Designing a minibinder for a DUF123 domain-containing protein

A lone aspartate stands out among the arginines and histidines of this site on the DUF123 domain-containing protein from Anaerolinea thermolimosa. All the structures and binding effects that follow come from computation, and none has been measured.

Target sequence: MVEFTPATGEARSVNLRGASIGFSGSDTVSNFPSTRGTYVLLLDLDADRVLQMGRLGKFYFPRGGYFYVGSARGRGGLHARLMHHLRSPIAPHWHIDWFRQAARVIGIWWGETPDRAECDWVRILLNFKDVQVLHPGAGASDCIRGCPAHLLFSGKMEGQPSWRRLFEEFCAQLPDLDLYCWGDYCP

Starting binder: HISPETRRALERELRRLRREKDEVRAELKAYVRAQGGDVPESDPELRRLRAELDDLYDAIISVSAQL

In silico complex, binder last:
């Protein structure tokens, strides 16, 4: 293990309030702040698979892109939580850790939020074309707001939208927040 | 670059933290059920249980990173 660095290893930002706020072209993933916030993991599953999901059992996952939505509200904040999600998932703690044994994290969207926003962010993503819940309850073990799932399938195999375009659309749905991205797709 | 003894101690602590995390999560869900399901975000007991759970997740992450 080491801190996991995806193929690019760069964190970048987009601020829709008319200011560009960015981390430099640094290769370090330690640019995540230690403040509290909400995030979306972008994951790529390179083949159809049946995967063990903790104690829930085995589930079928088609090849393609996925969203996972979570919050980082402990003392280590976004930095601690996102670094965990980028490390090799040798000792899984959440449903997403089991999924990450097969799927690769290819990007992150995140923002500093005063309250838990993950269910609101799930609702936004579910309004995107072809985004769907494959497995009710997946990734939602801690959810008390009745979200259908926090792990979402990003759409059909053909014509998947650019991750960059999706980030821009996502930012447009949250005009009052400064949102940042990390990954090769990041503008 | 940790000794086998230190690794075993960290693994024991990780198991302990995971058990405690599961207990607190169950307590949180039971509390929400007992309150009728729609607990305000400002509720003091909800805030306490969530904060405890958040801290346990961060402790698990910290111990895991040392292995």
């Amino acid at each position: 293990m080491v801190e996991f660095t995806p193929a690019t290893g760069e964190a970048r930002s987009v601020n829709l309030r008319g200011a560009s706020i960015g981390f430099s072209g640094s290769d370090t993933v330690s640019n995540f702040p230690s403040t509290r916030g909400t995030y979306v993991l972008l994951l790529d599953l390179d083949a159809d698979r049946v995967l063990q999901m903790g104690r829930l059992g085995k589930f079928y996952f088609p090849r393609g892109g996925y969203f996972y939505v979570g919050s980082a509200r402990g003392r280590g904040g976004l930095h601690a939580r996102l670094m965990h999600h980028l490390r090799s998932p040798i000792a899984p703690h959440w449903h997403i850790d089991w999924f990450r044994q097969a799927a690769r994290v290819i990007g992150i969207w995140w923002g500093e939020t005063p309250d838990r926003a993950e269910c609101d962010w799930v609702r936004i993503l579910l309004n995107f074309k072809d985004v769907q819940v494959l497995h009710p309850g997946a990734g939602a073990s801690d959810c008390i707001r009745g979200c259908p799932a926090h792990l979402l399938f990003s759409g059909k195999m053909e014509g998947q939208p650019s991750w960059r375009r999706l980030f821009e659309e996502f930012c447009a749905q949250l005009p009052d927040l400064d949102l940042y991205c990390w990954g090769d797709y990041c503008p | 670059h940790i000794s086998p003894e230190t690794r075993r101690a960290l693994e024991r602590e990780l198991r302990r933290l995971r058990r405690e995390k599961d207990e607190v999560r169950a307590e949180l869900k039971a509390y929400v059920r007992a309150q009728g399901g729609d607990v305000p975000e400002s509720d003091p007991e909800l805030r306490r249980l969530r904060a405890e759970l958040d801290d346990l997740y961060d402790a698990i992450i910290s111990v895991s990173a040392q292995l």

The binder has two helices and 67 residues, and every residue named here with a higher number belongs to the target. Each mutant is built on, and compared with, the best design so far, called the reference.

What does R25E+K29H do in the first helix? Prediction: affinity rises, and this mutant becomes the reference. Binder Arg25 forms a salt bridge with target Asp142, whereas Glu25 hydrogen-bonds to Ser141. His29 keeps the bond that Lys29 makes to the Ser141 backbone. Shedding positive charge may help against such a basic site, but neither mutation is tested alone.

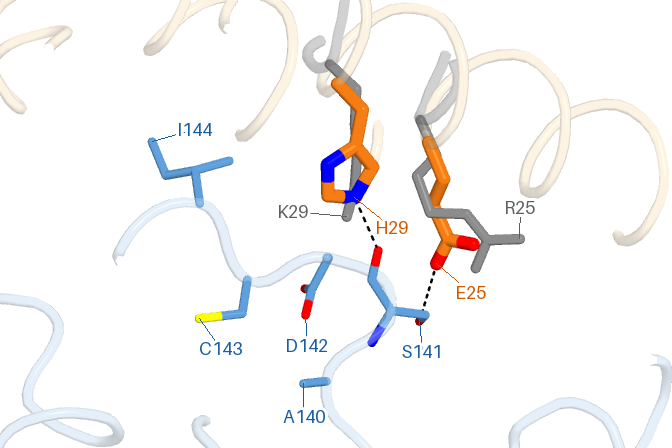
R25E+K29H near target Ser141 and Asp142, with old side chains in gray, new ones in orange and target residues in blue. Throughout, dashed lines are the polar contacts of just the one model drawn; the text follows the consensus of the predictions, so the two can differ.

How does R18L+D58R fare? Prediction: it is a far poorer binder, with no reliable docked position. In the reference, binder Arg18 rests on target His93, while Asp58 in the second helix lies against Gly74 and hydrogen-bonds to the backbone of Arg75 and Gly76. An arginine at 58 probably suits this positive loop badly, though Leu18 may contribute.

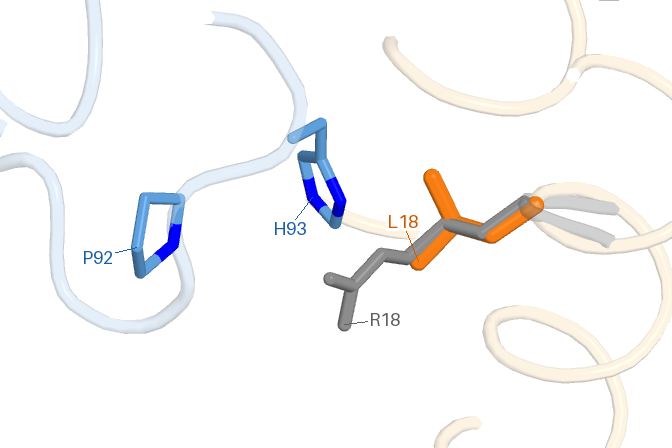
R18L, overlaid on the reference pose, beside target Pro92 and His93.

What about D58Q alone? Prediction: affinity falls sharply, and again the model cannot place the binder with confidence. Glutamine can still form hydrogen bonds, but it is longer and uncharged. The likely lesson is that the target's Gly74 to Gly76 loop favors a short, negative side chain that accepts bonds from its backbone.

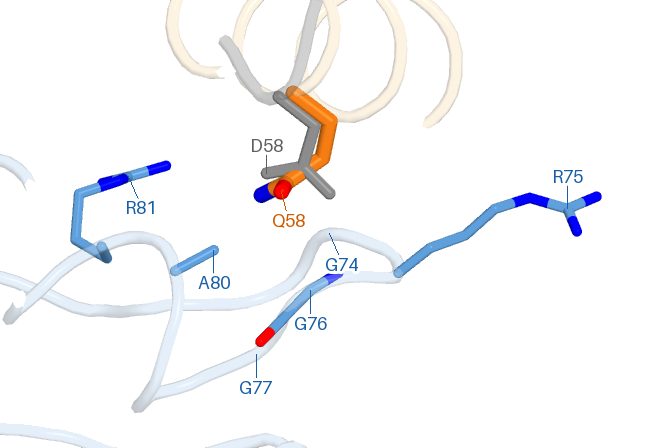
D58Q, overlaid on the reference pose, near target Gly74, Arg75 and Gly76.

Does L46I+R50E in the second helix make a difference? Prediction: affinity is about the same, so the reference stays. Binder Ile46 touches target Ile144 as Leu46 does. Arg50 lies against Ile144 and the like-charged Arg116, while Glu50 gives up Ile144 and forms a salt bridge with Arg116. The better charge pairing may be offset by the lost packing.

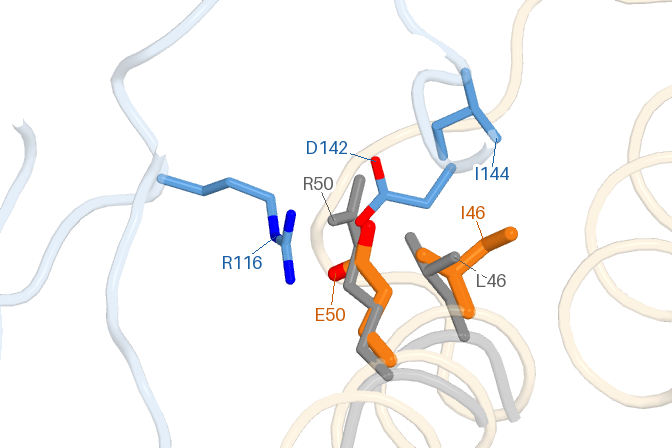
L46I+R50E with target Arg116 and Ile144.

And R50Q? Prediction: it comes out level with the reference and is not kept. Binder Gln50 packs against target Arg116 and hydrogen-bonds to it, but also leaves Ile144. With positive, negative and neutral side chains faring alike, charge at position 50 seems to matter little.

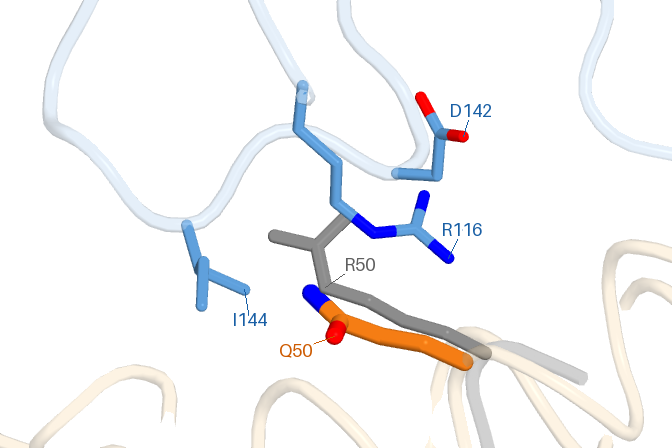
R50Q with target Arg116 and Ile144.

What follows from I60M+I61V, further along that helix? Prediction: affinity is essentially unchanged, and the reference stands. Binder Met60 takes over the contact of Ile60 with target His93. The smaller Val61 still meets His84 and Trp94 and swaps Arg81 for Ala80. This patch appears to accept modest changes in hydrophobic shape.

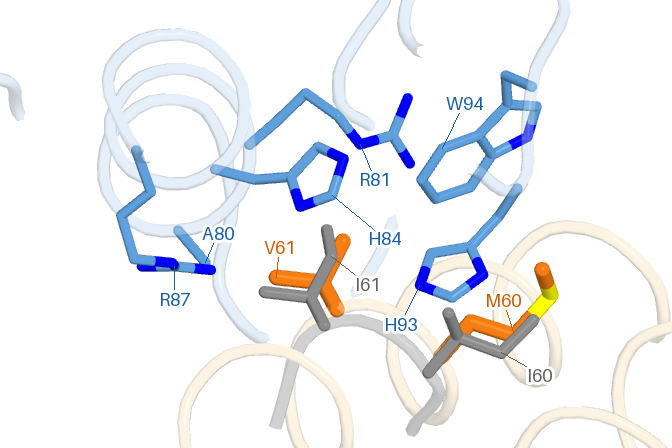
I60M+I61V among target Ala80, Arg81, His84, His93 and Trp94.

Where does D54Q+A65W land? Prediction: it comes out far behind, without a dependable pose. In the reference, binder Asp54 lies against target Arg73 and forms a salt bridge with Arg116, while Ala65 only grazes Arg87. Losing the charge pair could be responsible, as could crowding by the bulky tryptophan.

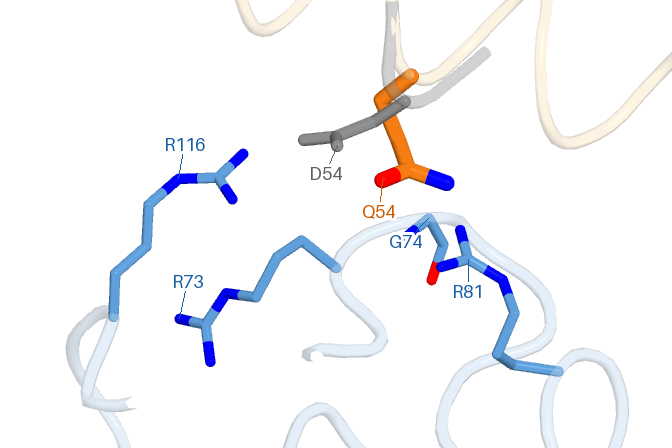
D54Q, overlaid on the reference pose, near target Arg73 and Arg116.

How does L14M+E41K compare? Prediction: it is a much poorer binder, and its placement is uncertain. Binder Leu14, in the first helix, touches target His93, and Glu41, in the connecting loop, just reaches Arg145. Lysine might be repelled there, but these light contacts do not explain so large a loss.

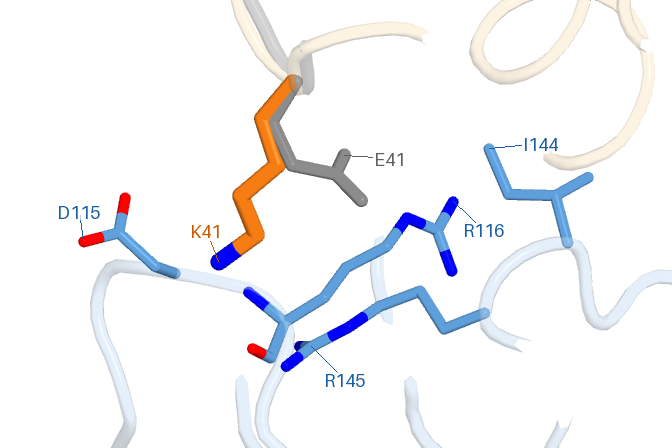
E41K, overlaid on the reference pose, near target Arg116 and Arg145.

What is the effect of E25A+L28K? Prediction: affinity falls. Binder Ala25 loses the hydrogen bond to target Ser141 and makes no lasting contact. Lys28 bonds to the Asp142 backbone in place of the packing of Leu28 against Ile144. One new polar bond seems not to repay those two losses.

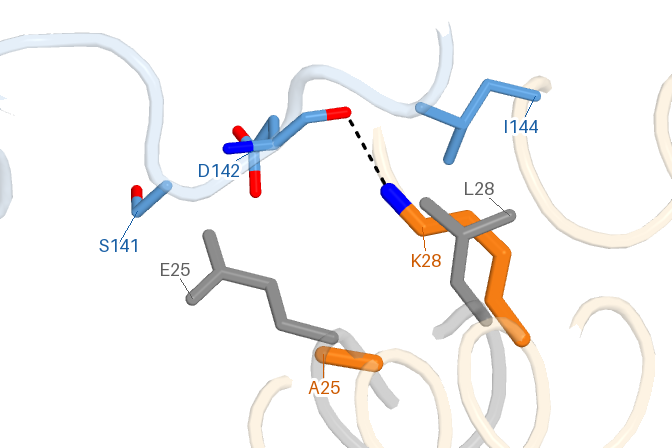
E25A+L28K beside target Ser141, Asp142 and Ile144.

What happens with H29T+V32L on the same helix? Prediction: the mutant comes out behind. Binder Leu32 meets target Ile144 as Val32 does, but Thr29 loses the bond that His29 makes to the Ser141 backbone. The bond from Glu25 to Ser141 goes too. Threonine may be too short to reach, although the larger leucine could also shift the fit.

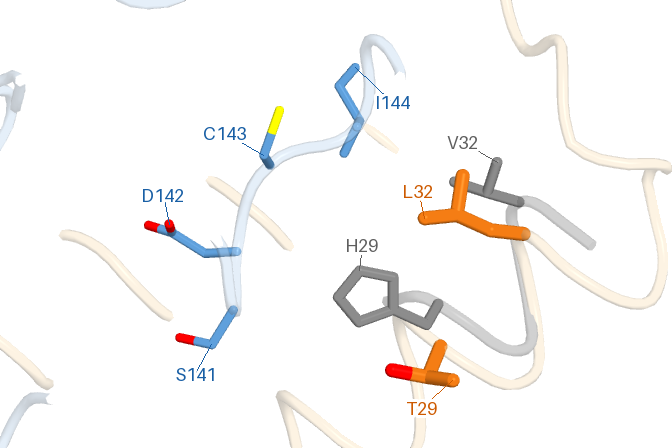
H29T+V32L beside target Ser141 and Ile144.

What does K21Y do in the first helix? Prediction: it is a far better binder and becomes the reference. Binder Lys21 only brushes target His93 and Trp94, whereas Tyr21 packs against Trp94 and hydrogen-bonds to it. Glu25 also settles against Ser141 and Asp142, while Leu14 and Ile60 leave His93 and Tyr57 loses its bond to Asp142. The gain probably comes from a rigid ring that fills the space beside the tryptophan and carries a hydroxyl for bonding.

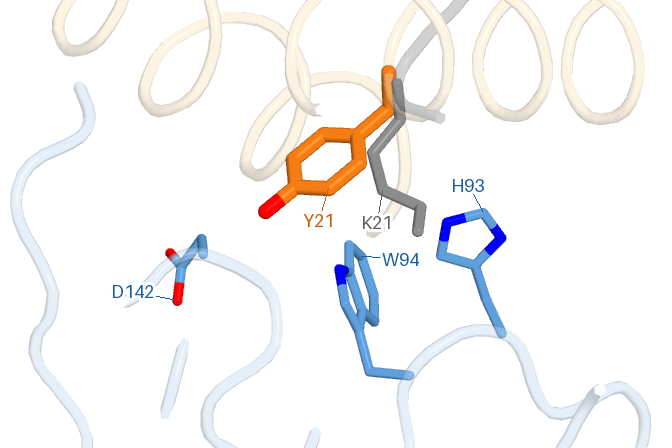
K21Y with target His93, Trp94 and Asp142.

How does R18Q+E25R perform? Prediction: affinity rises, and both mutations pass into the reference. Binder Gln18 keeps the contact of Arg18 with target His93 but lets go of Ala91. Arg25 trades the hydrogen bonds of Glu25 for the original salt bridge with Asp142, and Tyr21 now touches and bonds to that aspartate too. Arginine has thus left position 25 in one improved mutant and returned in another, so its value may depend on its neighbors, or the accompanying mutations may account for the gains.

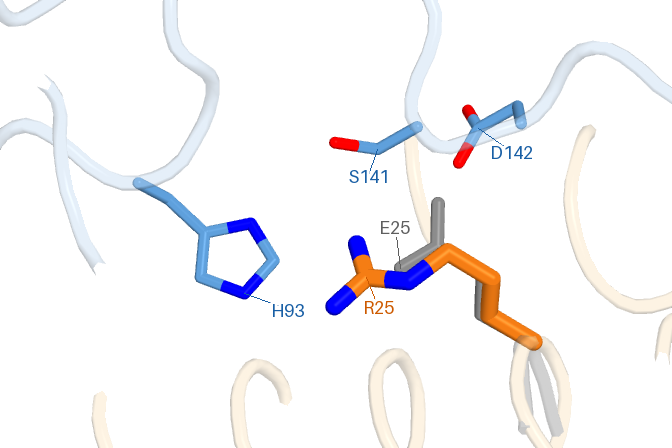
E25R with target Ser141 and Asp142.

What about L28A+D58T, one mutation in each helix? Prediction: it falls far behind. Binder Ala28 still touches target Ile144, though with less side chain than leucine offers. Thr58 bonds to the Arg75 backbone but lacks the contacts of Asp58 with Gly74 and Gly76. This fits the earlier sign that the loop favors aspartate, though Ala28 may add to the loss.

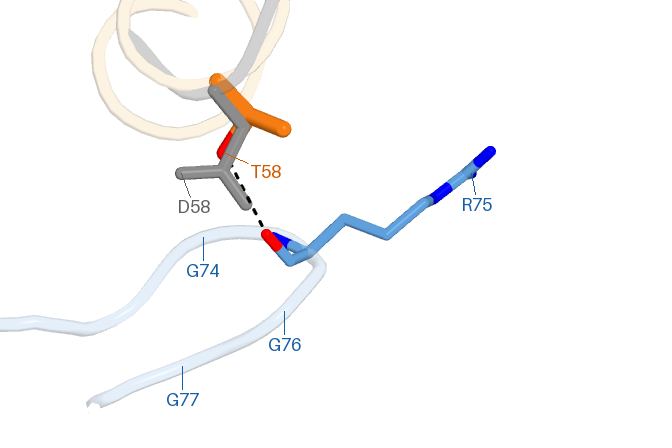
D58T at target Gly74, Arg75 and Gly76.

How does E41D+Y57N turn out? Prediction: it is a poorer binder. Binder Asp41 forms a salt bridge with target Arg145, which Glu41 hardly reaches. Tyr57 lies against Arg81 and Trp94, but the smaller Asn57 keeps only Trp94, and Tyr21 loses both its packing and its bond there. The ring at 57 may help hold Tyr21 in place.

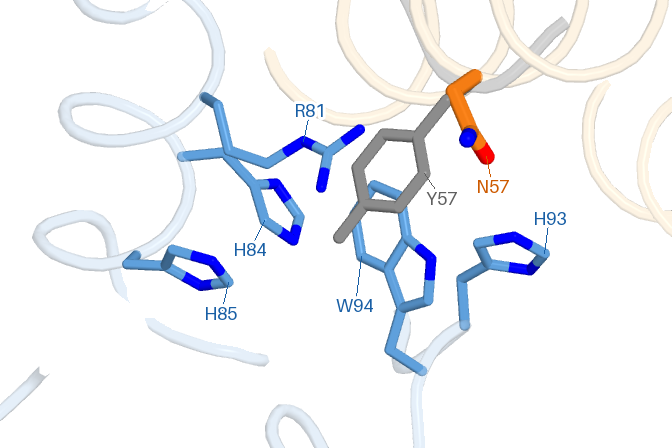
Y57N with target Arg81 and Trp94.

What does R25W+D55G bring? Prediction: affinity drops. Binder Trp25 touches target Ser141 and bonds to its backbone, but the salt bridge with Asp142 is gone, as is the packing of Tyr21 on that residue. Gly55 removes only a faint contact of Asp55 with Arg75, yet glycine tends to destabilize a helix, so either mutation could be responsible.

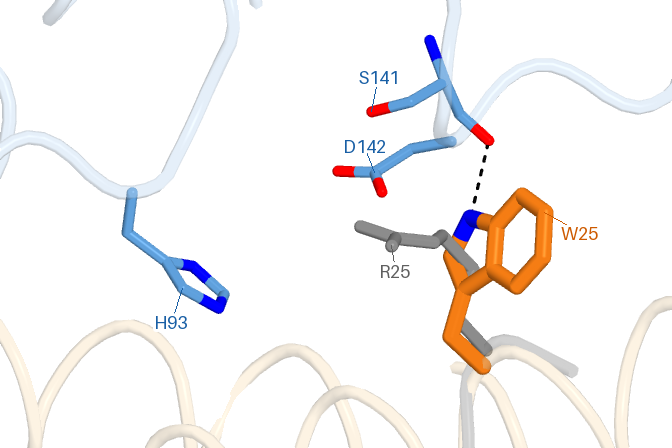
R25W with target Ser141 and Asp142.

What results from Y57L+L67N? Prediction: affinity falls steeply. At the binder's tail, Asn67 skims target Ile90 just as Leu67 does. Leu57 still meets Arg81 and Trp94, but Tyr21 loses its bond to Trp94, Asp58 its bond to Gly76, and Ala65 its contact with Arg87. Both mutants that replace Tyr57 disturb Tyr21, suggesting that the tyrosines work together, although neither isolates position 57.

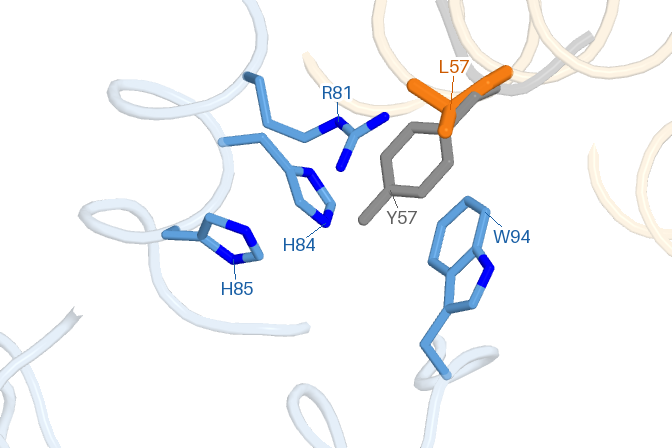
Y57L with target Arg81 and Trp94.

The best design overall is the reference reached with R18Q+E25R. It differs from the start by R18Q+K21Y+K29H and is a far better predicted binder, with a confidently modelled interface.

Final binder: HISPETRRALERELRRLQREYDEVRAELHAYVRAQGGDVPESDPELRRLRAELDDLYDAIISVSAQL

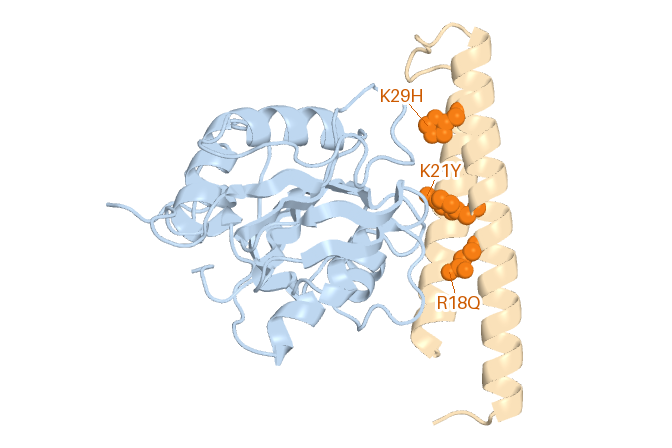
The final complex, with the target in pale blue, the binder in pale orange and side chains that differ from the start as orange spheres.

The predictions favor two features most clearly: an aspartate at binder position 58 against the target's Gly74 to Gly76 backbone, and a tyrosine at 21 beside Trp94 and Asp142. With less certainty, since the evidence comes from paired mutations, they favor Tyr57 on Trp94, Asp54 opposite Arg116, a polar side chain at 25 reaching Ser141 or Asp142, and one at 29 long enough to bond to the Ser141 backbone. Hydrophobic residues at 28, 32 and 46 cover Ile144, and those at 60 and 61 pack around Trp94. Positions 46, 60 and 61 tolerate the conservative swaps tried, and 50 accepts either charge. The predictions argue against replacing Asp58 or shrinking Tyr57, and advise caution with lysine at 28 or 41, glycine at 55 and a bulky ring at 65.